Mutations in a minibinder against a DUF1990 domain-containing protein

Target, a DUF1990 domain-containing protein from Clavibacter: MPEDETPETPTLYDQLFEAAPYYAHRHVVSDPRSAQFERLTEALDVALPGKEVKYATHSFPDAGEPLPDLSGTAFVVTETVIASIEAGQHLEVHVAPLSAIRTITLSSAPGSSFTTNDEWNGRSVTIAVDGMPHPIRFPAGPTSADNAARFAKLYPVLITALGAA

Starting minibinder: SRYRLKKLSPEEEAFVEEFIKIFSEPVLKYLKRKARRVGKKEGWSEEEIEQLYRQLVRELARRL

All structures and binding outcomes described here were computed, not measured.

1. The V27H variant was predicted to leave the binder far less able to bind the target, and was discarded. Val27, in the binder's second helix, had rested against target Val28. Histidine instead met target Phe17 and Val29 and hydrogen-bonded to Tyr13, suggesting that a new bond could not repay the cost of placing a larger, polar ring among nonpolar side chains.

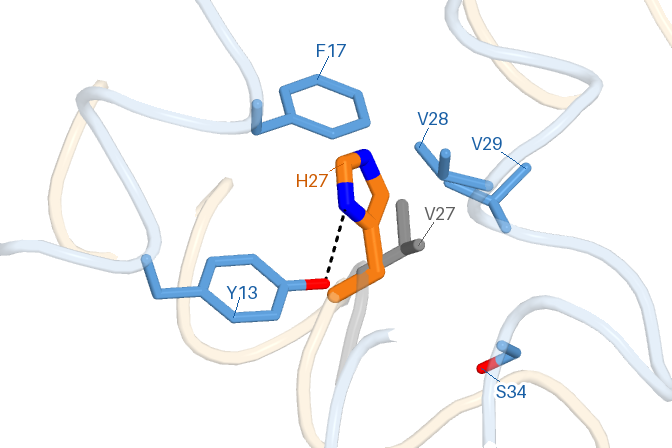
V27H near target Tyr13, Phe17, Val28 and Val29, with the old side chain gray, the new one orange and target residues blue. Each close-up shows one of several predicted models, with close polar atoms joined by dashes; a bond that most other predictions lack is treated as absent in the text.

2. All told, the S24P variant bound more strongly in the prediction, and became the parent sequence. Binder loop residue Ser24 had hydrogen-bonded to target Ser34, whereas proline lay against target Val29, Ser30 and Ser34. Its ring probably fitted this surface better and may have stiffened the approach to the second helix.

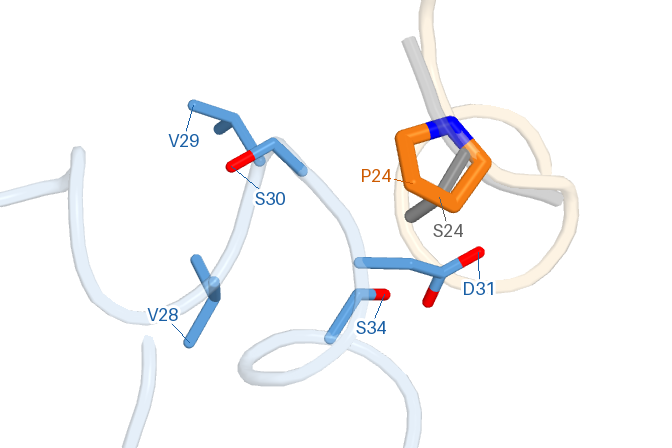
S24P beside target Val29, Ser30 and Ser34.

3. R37A+E59K was computed to give a much looser binder than the parent sequence. In the binder's second helix, Arg37 had touched target Pro10 and formed salt bridges with Asp14 and Glu18, while Glu59 in its third helix only grazed target Tyr22. The variant could not be placed reliably; the missing arginine was a plausible cause, though two mutations came together.

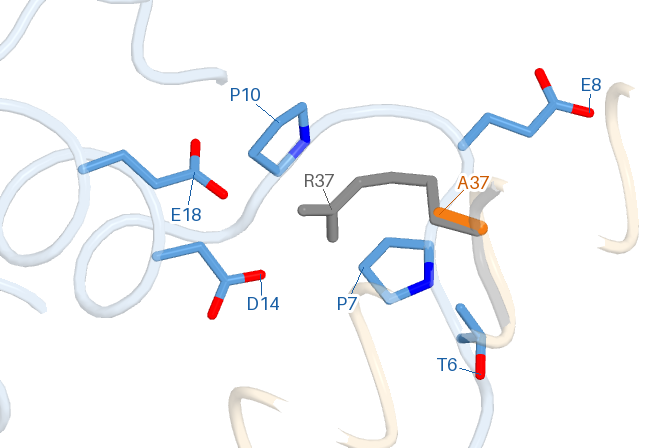
R37A overlaid on the parent's pose, near target Pro10, Asp14 and Glu18.

4. Had P26D been adopted, the modelled hold on the target would have been far weaker. Binder Pro26, early in the second helix, had nestled against target Tyr13 and Glu38. Aspartate put a negative charge beside that glutamate, and the two probably repelled each other.

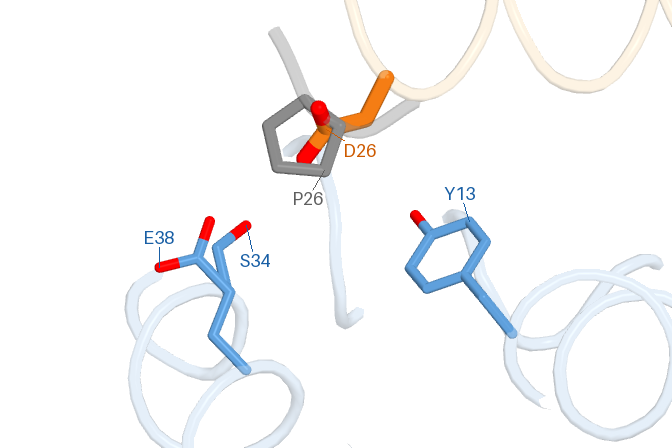
P26D with target Tyr13, Ser34 and Glu38.

5. Predicted binding by the R33K+R37Y+E59D variant trailed far behind that of the parent sequence, with no dependable bound arrangement. Binder Arg33 and Arg37, a helical turn apart, had both paired with target Asp14. Lysine kept a positive charge but tyrosine did not, possibly weakening that pairing, although the shorter acid at binder position 59 could also have contributed.

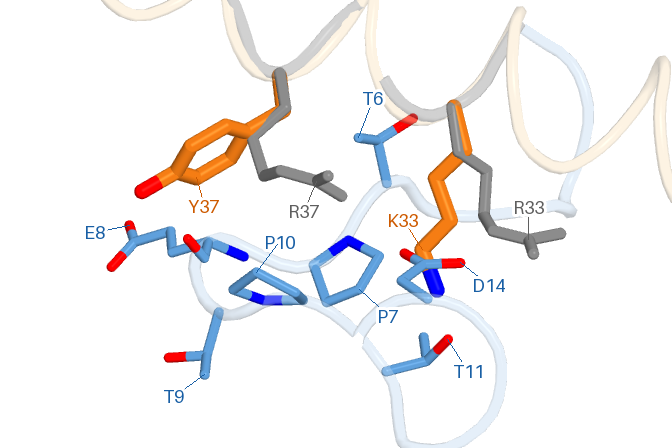
R33K and R37Y overlaid on the parent's pose, near target Pro10 and Asp14.

6. The E59R variant was expected to leave the binder less able to bind, and was set aside. The new arginine lay against target Tyr22, which the glutamate had only brushed. Elsewhere, binder Arg37 came close to target Arg150, and repulsion between them may have outweighed the added contact.

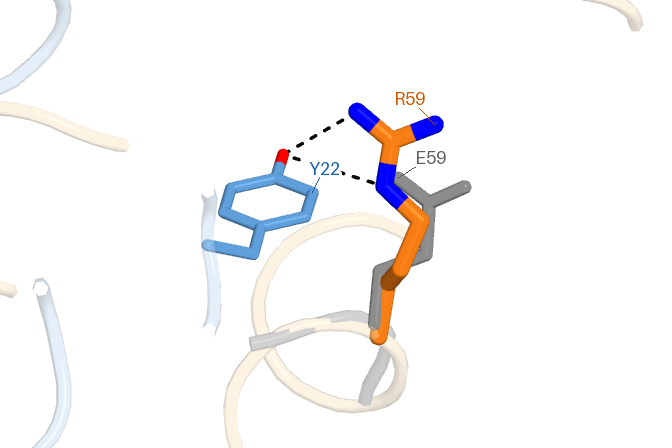
E59R beside target Tyr22.

7. Overall, the R37L variant was predicted to bind far more weakly, and yielded no trustworthy complex. Leucine offered a nonpolar surface for target Pro10 but no charge for Asp14 or Glu18. This single mutation isolated the importance of binder Arg37, which probably lay in its polar, positively charged tip.

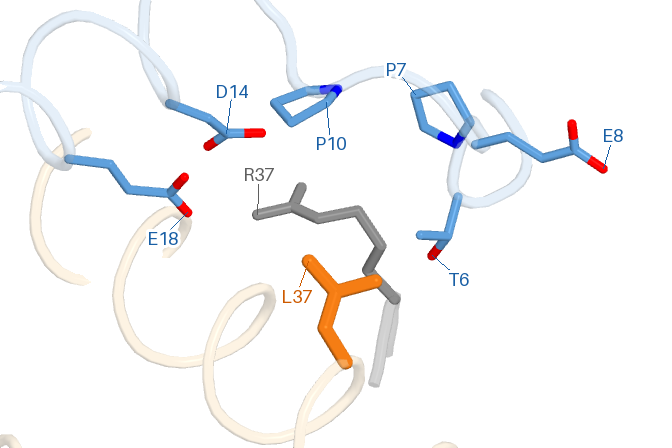
R37L with target Pro10, Asp14 and Glu18.

8. P24D+R33Y gave a binder computed to be much looser than the parent sequence, with its position uncertain. It removed both the binder proline that fitted against target Val29 and the arginine at position 33 that paired with target Asp14. Either loss could have been responsible.

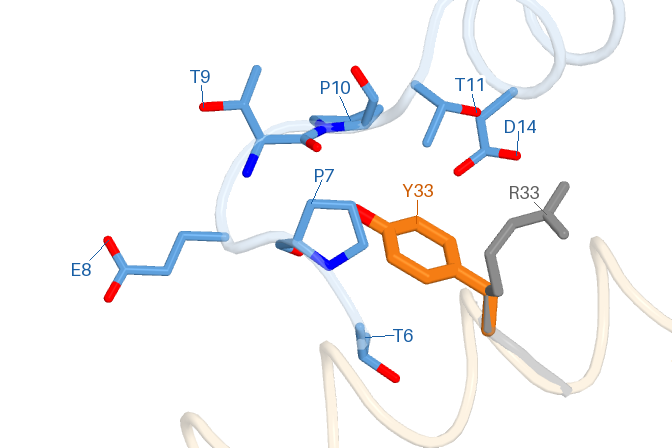
R33Y overlaid on the parent's pose, near target Thr11 and Asp14.

9. With P26S+R63A, the target was predicted to be held more tightly, and both mutations entered the parent sequence. Binder Ser26 kept proline's contacts with target Tyr13 and Glu38 while hydrogen-bonding to both and to Ser34. In the binder's third helix, Ala63 touched target Tyr22 as arginine had. Binder Val27 also reached target Phe17, and binder Lys34 paired with target Asp146. A neutral hydroxyl plausibly suited the site where aspartate had met a like charge, but neither mutation was tested alone.

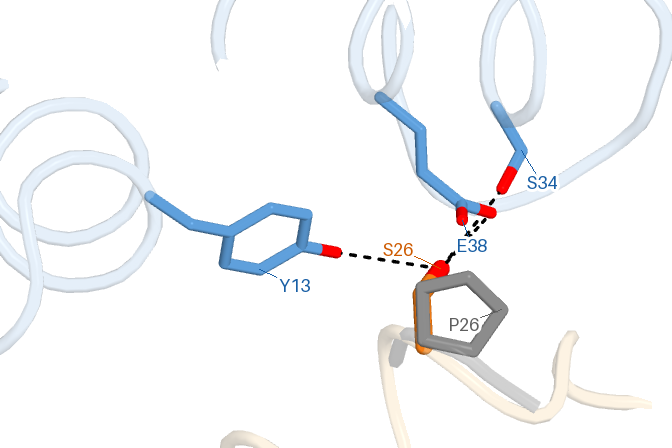
P26S with target Tyr13, Ser34 and Glu38.

10. Modelled binding by the F23L variant resembled that of the parent sequence, which was retained. Binder loop residue Phe23 had leaned on target Val29, which the smaller leucine scarcely reached, and binder Ser26 lost its hydrogen bond to target Ser34. Neither contact appeared decisive.

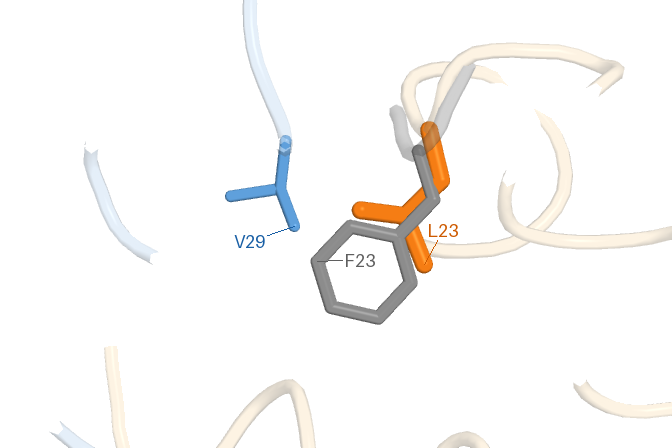
F23L beside target Val29.

11. The F23W+R33I+R36K variant was predicted to leave the binder far less able to bind, and no reliable complex emerged. Binder Phe23 had contacted target Val29, and binder Arg36 had only skimmed target Pro7. Losing the salt bridge from binder Arg33 to target Asp14 offered one explanation, and the bulk of tryptophan another.

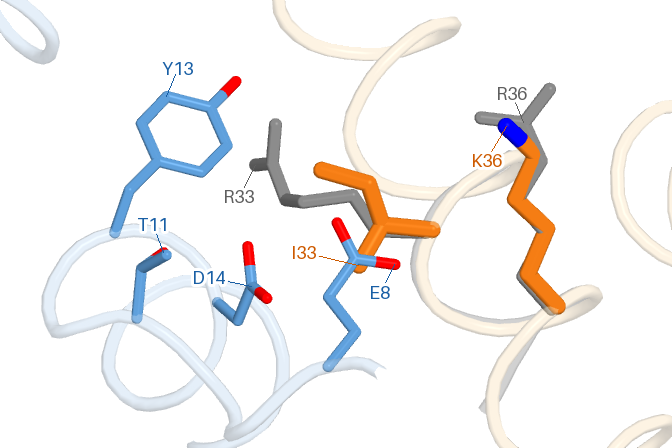
R33I and R36K overlaid on the parent's pose, near target Glu8 and Asp14.

12. On balance, the K40A+K41E variant bound more weakly in the model, and was dropped. Late in the binder's second helix, Lys40 had brushed target Pro7 and Lys41 had no lasting partner; neither replacement made steady contact. Reduced positive charge may have lessened attraction to the target's acidic N-terminal stretch. Hydrogen bonds to target Ser34 and Arg26 also disappeared, and binder Arg37 approached the like charge of target Arg150.

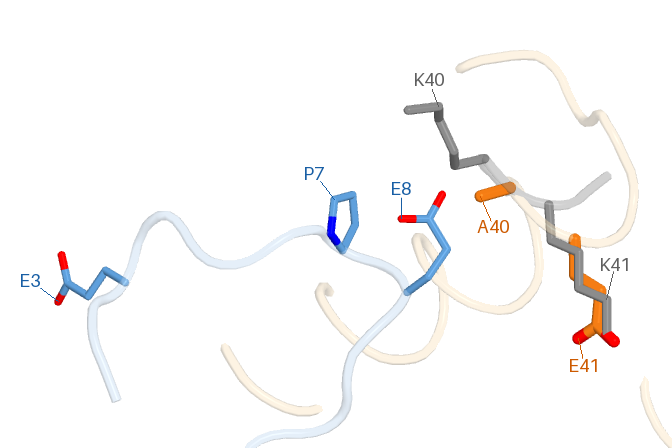
K40A and K41E with target Glu3, Pro7 and Glu8.

13. L31H+K41E+Y53R was computed to give a tighter binder than the parent sequence, and all three mutations were carried forward. In the binder's second helix, Leu31 had hardly reached target Tyr22; histidine hydrogen-bonded to it and lay against both it and Phe17. Binder Arg37 exchanged its salt bridge to target Glu18 for hydrogen bonds to the backbone of target Pro7 and Thr9. A polar ring plausibly suited the two aromatic residues, but the changes at binder positions 41 and 53, though neither made steady contact, could have helped indirectly.

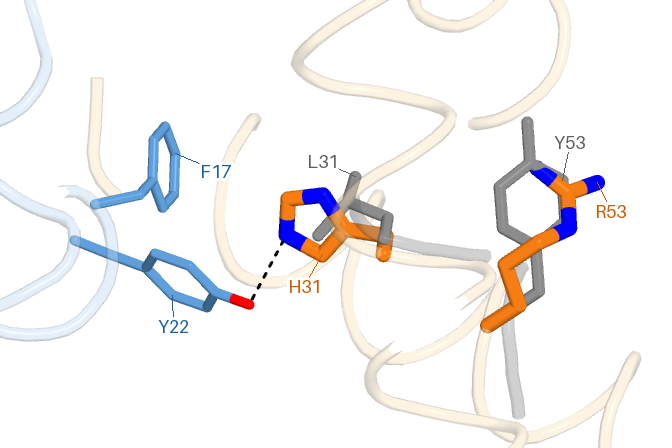
L31H and Y53R, shown with target Phe17 and Tyr22.

14. Had K32L+R33Q+K34Q been adopted, the predicted hold on the target would have been far weaker. Binder Lys32 had merely grazed target Asp4, but binder Arg33 had paired with target Asp14, and binder Lys34 with target Glu18 and Asp146. Neutral replacements could not form these salt bridges, which may explain why no convincing bound position was found.

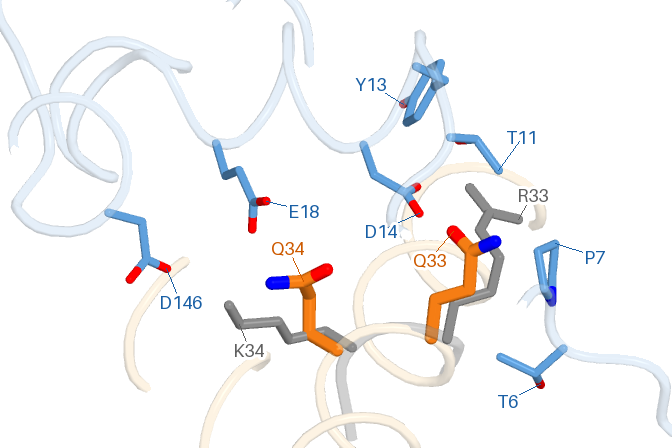
R33Q and K34Q overlaid on the parent's pose, near target Asp14, Glu18 and Asp146.

15. Computed binding by the P24N+Y30D+L64S variant fell far short of that of the parent sequence, and its placement was unreliable. Binder Tyr30 had lain across target Tyr13, Asp14, Phe17 and Glu18, hydrogen-bonding to the last. Aspartate removed the ring and would have faced two acids. The binder also gave up Pro24 and its terminal Leu64, both neighbors of target Val29, so the blame could not be assigned to one mutation.

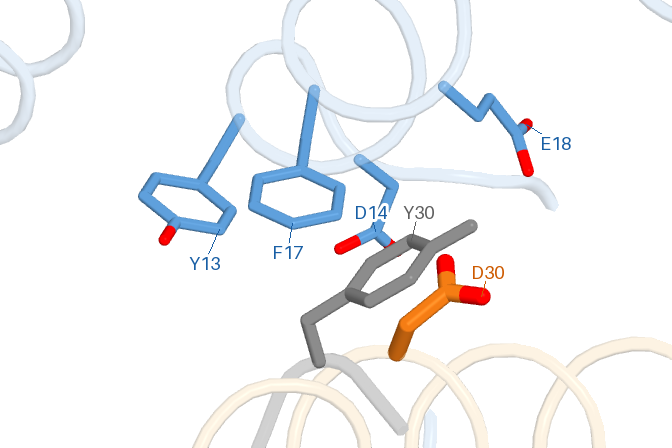
Y30D overlaid on the parent's pose, with target Tyr13, Asp14, Phe17 and Glu18.

16. The K6R variant was expected to leave the binder about as able to bind as before, and was not kept. Neither side chain at this binder loop position engaged the target steadily, and the charge was conserved. A backbone hydrogen bond from binder Leu64 to target Arg26 returned without evident benefit.

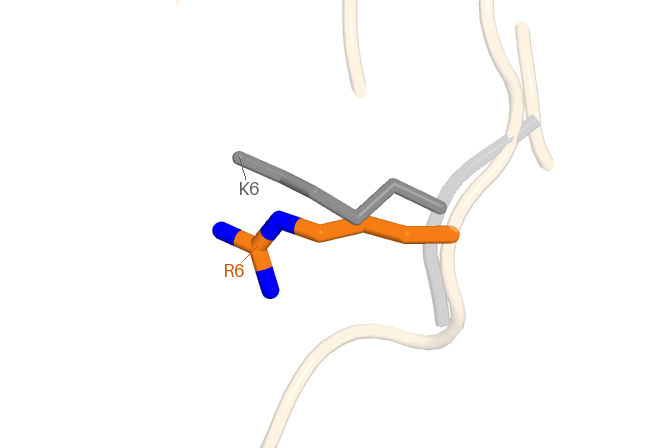
K6R, with no target residue near enough to be drawn.

17. All told, the F23L+R33Y+E59G variant was predicted to bind far more weakly, with no well-defined complex. F23L, beside target Val29, had been tolerated in an earlier parent, so suspicion fell on the other mutations. Binder Arg33 had touched target Thr6 and paired with Asp14, and binder Glu59 had by then settled against target Tyr22. Glycine may also have destabilized the third helix.

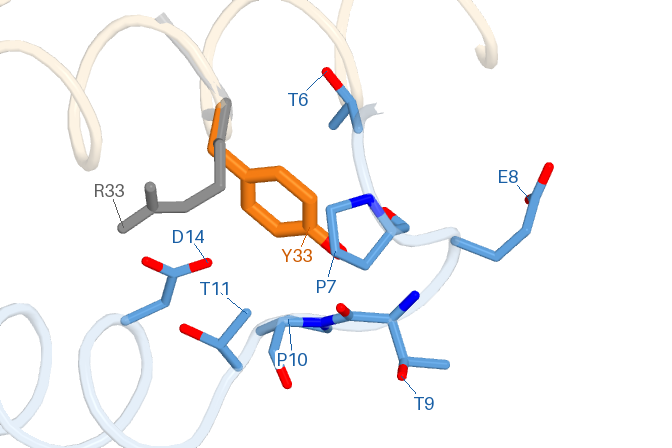
R33Y overlaid on the parent's pose, near target Thr6 and Asp14.

The best design was variant 13, which carried S24P+P26S+L31H+K41E+Y53R+R63A and was predicted to bind far better than the starting minibinder, through a confidently modelled interface.

Final sequence: SRYRLKKLSPEEEAFVEEFIKIFPESVLKYHKRKARRVGKEEGWSEEEIEQLRRQLVRELARAL

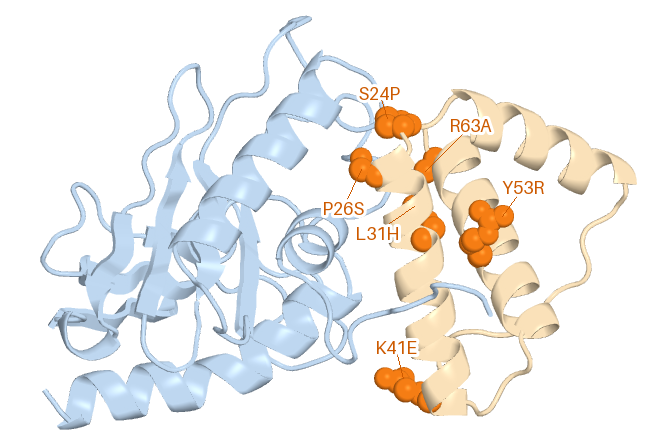
The final complex, with the target pale blue, the binder pale orange and side chains that differ from the start as orange spheres.

The predictions favored a binder whose second helix presented positive charges to the target's acids: Arg33 and Arg37 to target Asp14, and Lys34 to target Glu18 and Asp146. The evidence was clearest for binder Arg37, since the other two were changed only in combinations. On the same helix, the preferred design placed Tyr30 across target Tyr13 and Phe17, a hydrogen-bonding His31 against target Tyr22, and a small, neutral Ser26 beside target Glu38. Target Val29 was best met by nonpolar binder residues, notably a rigid Pro24 and a compact Val27, supported by Phe23, Leu60 and Leu64.

In the binder, the predictions disfavored aspartate at position 26, histidine at 27, arginine at 59, and combinations that removed Tyr30 or the helix's salt-bridging charges. An added contact or hydrogen bond was not by itself enough to improve predicted binding.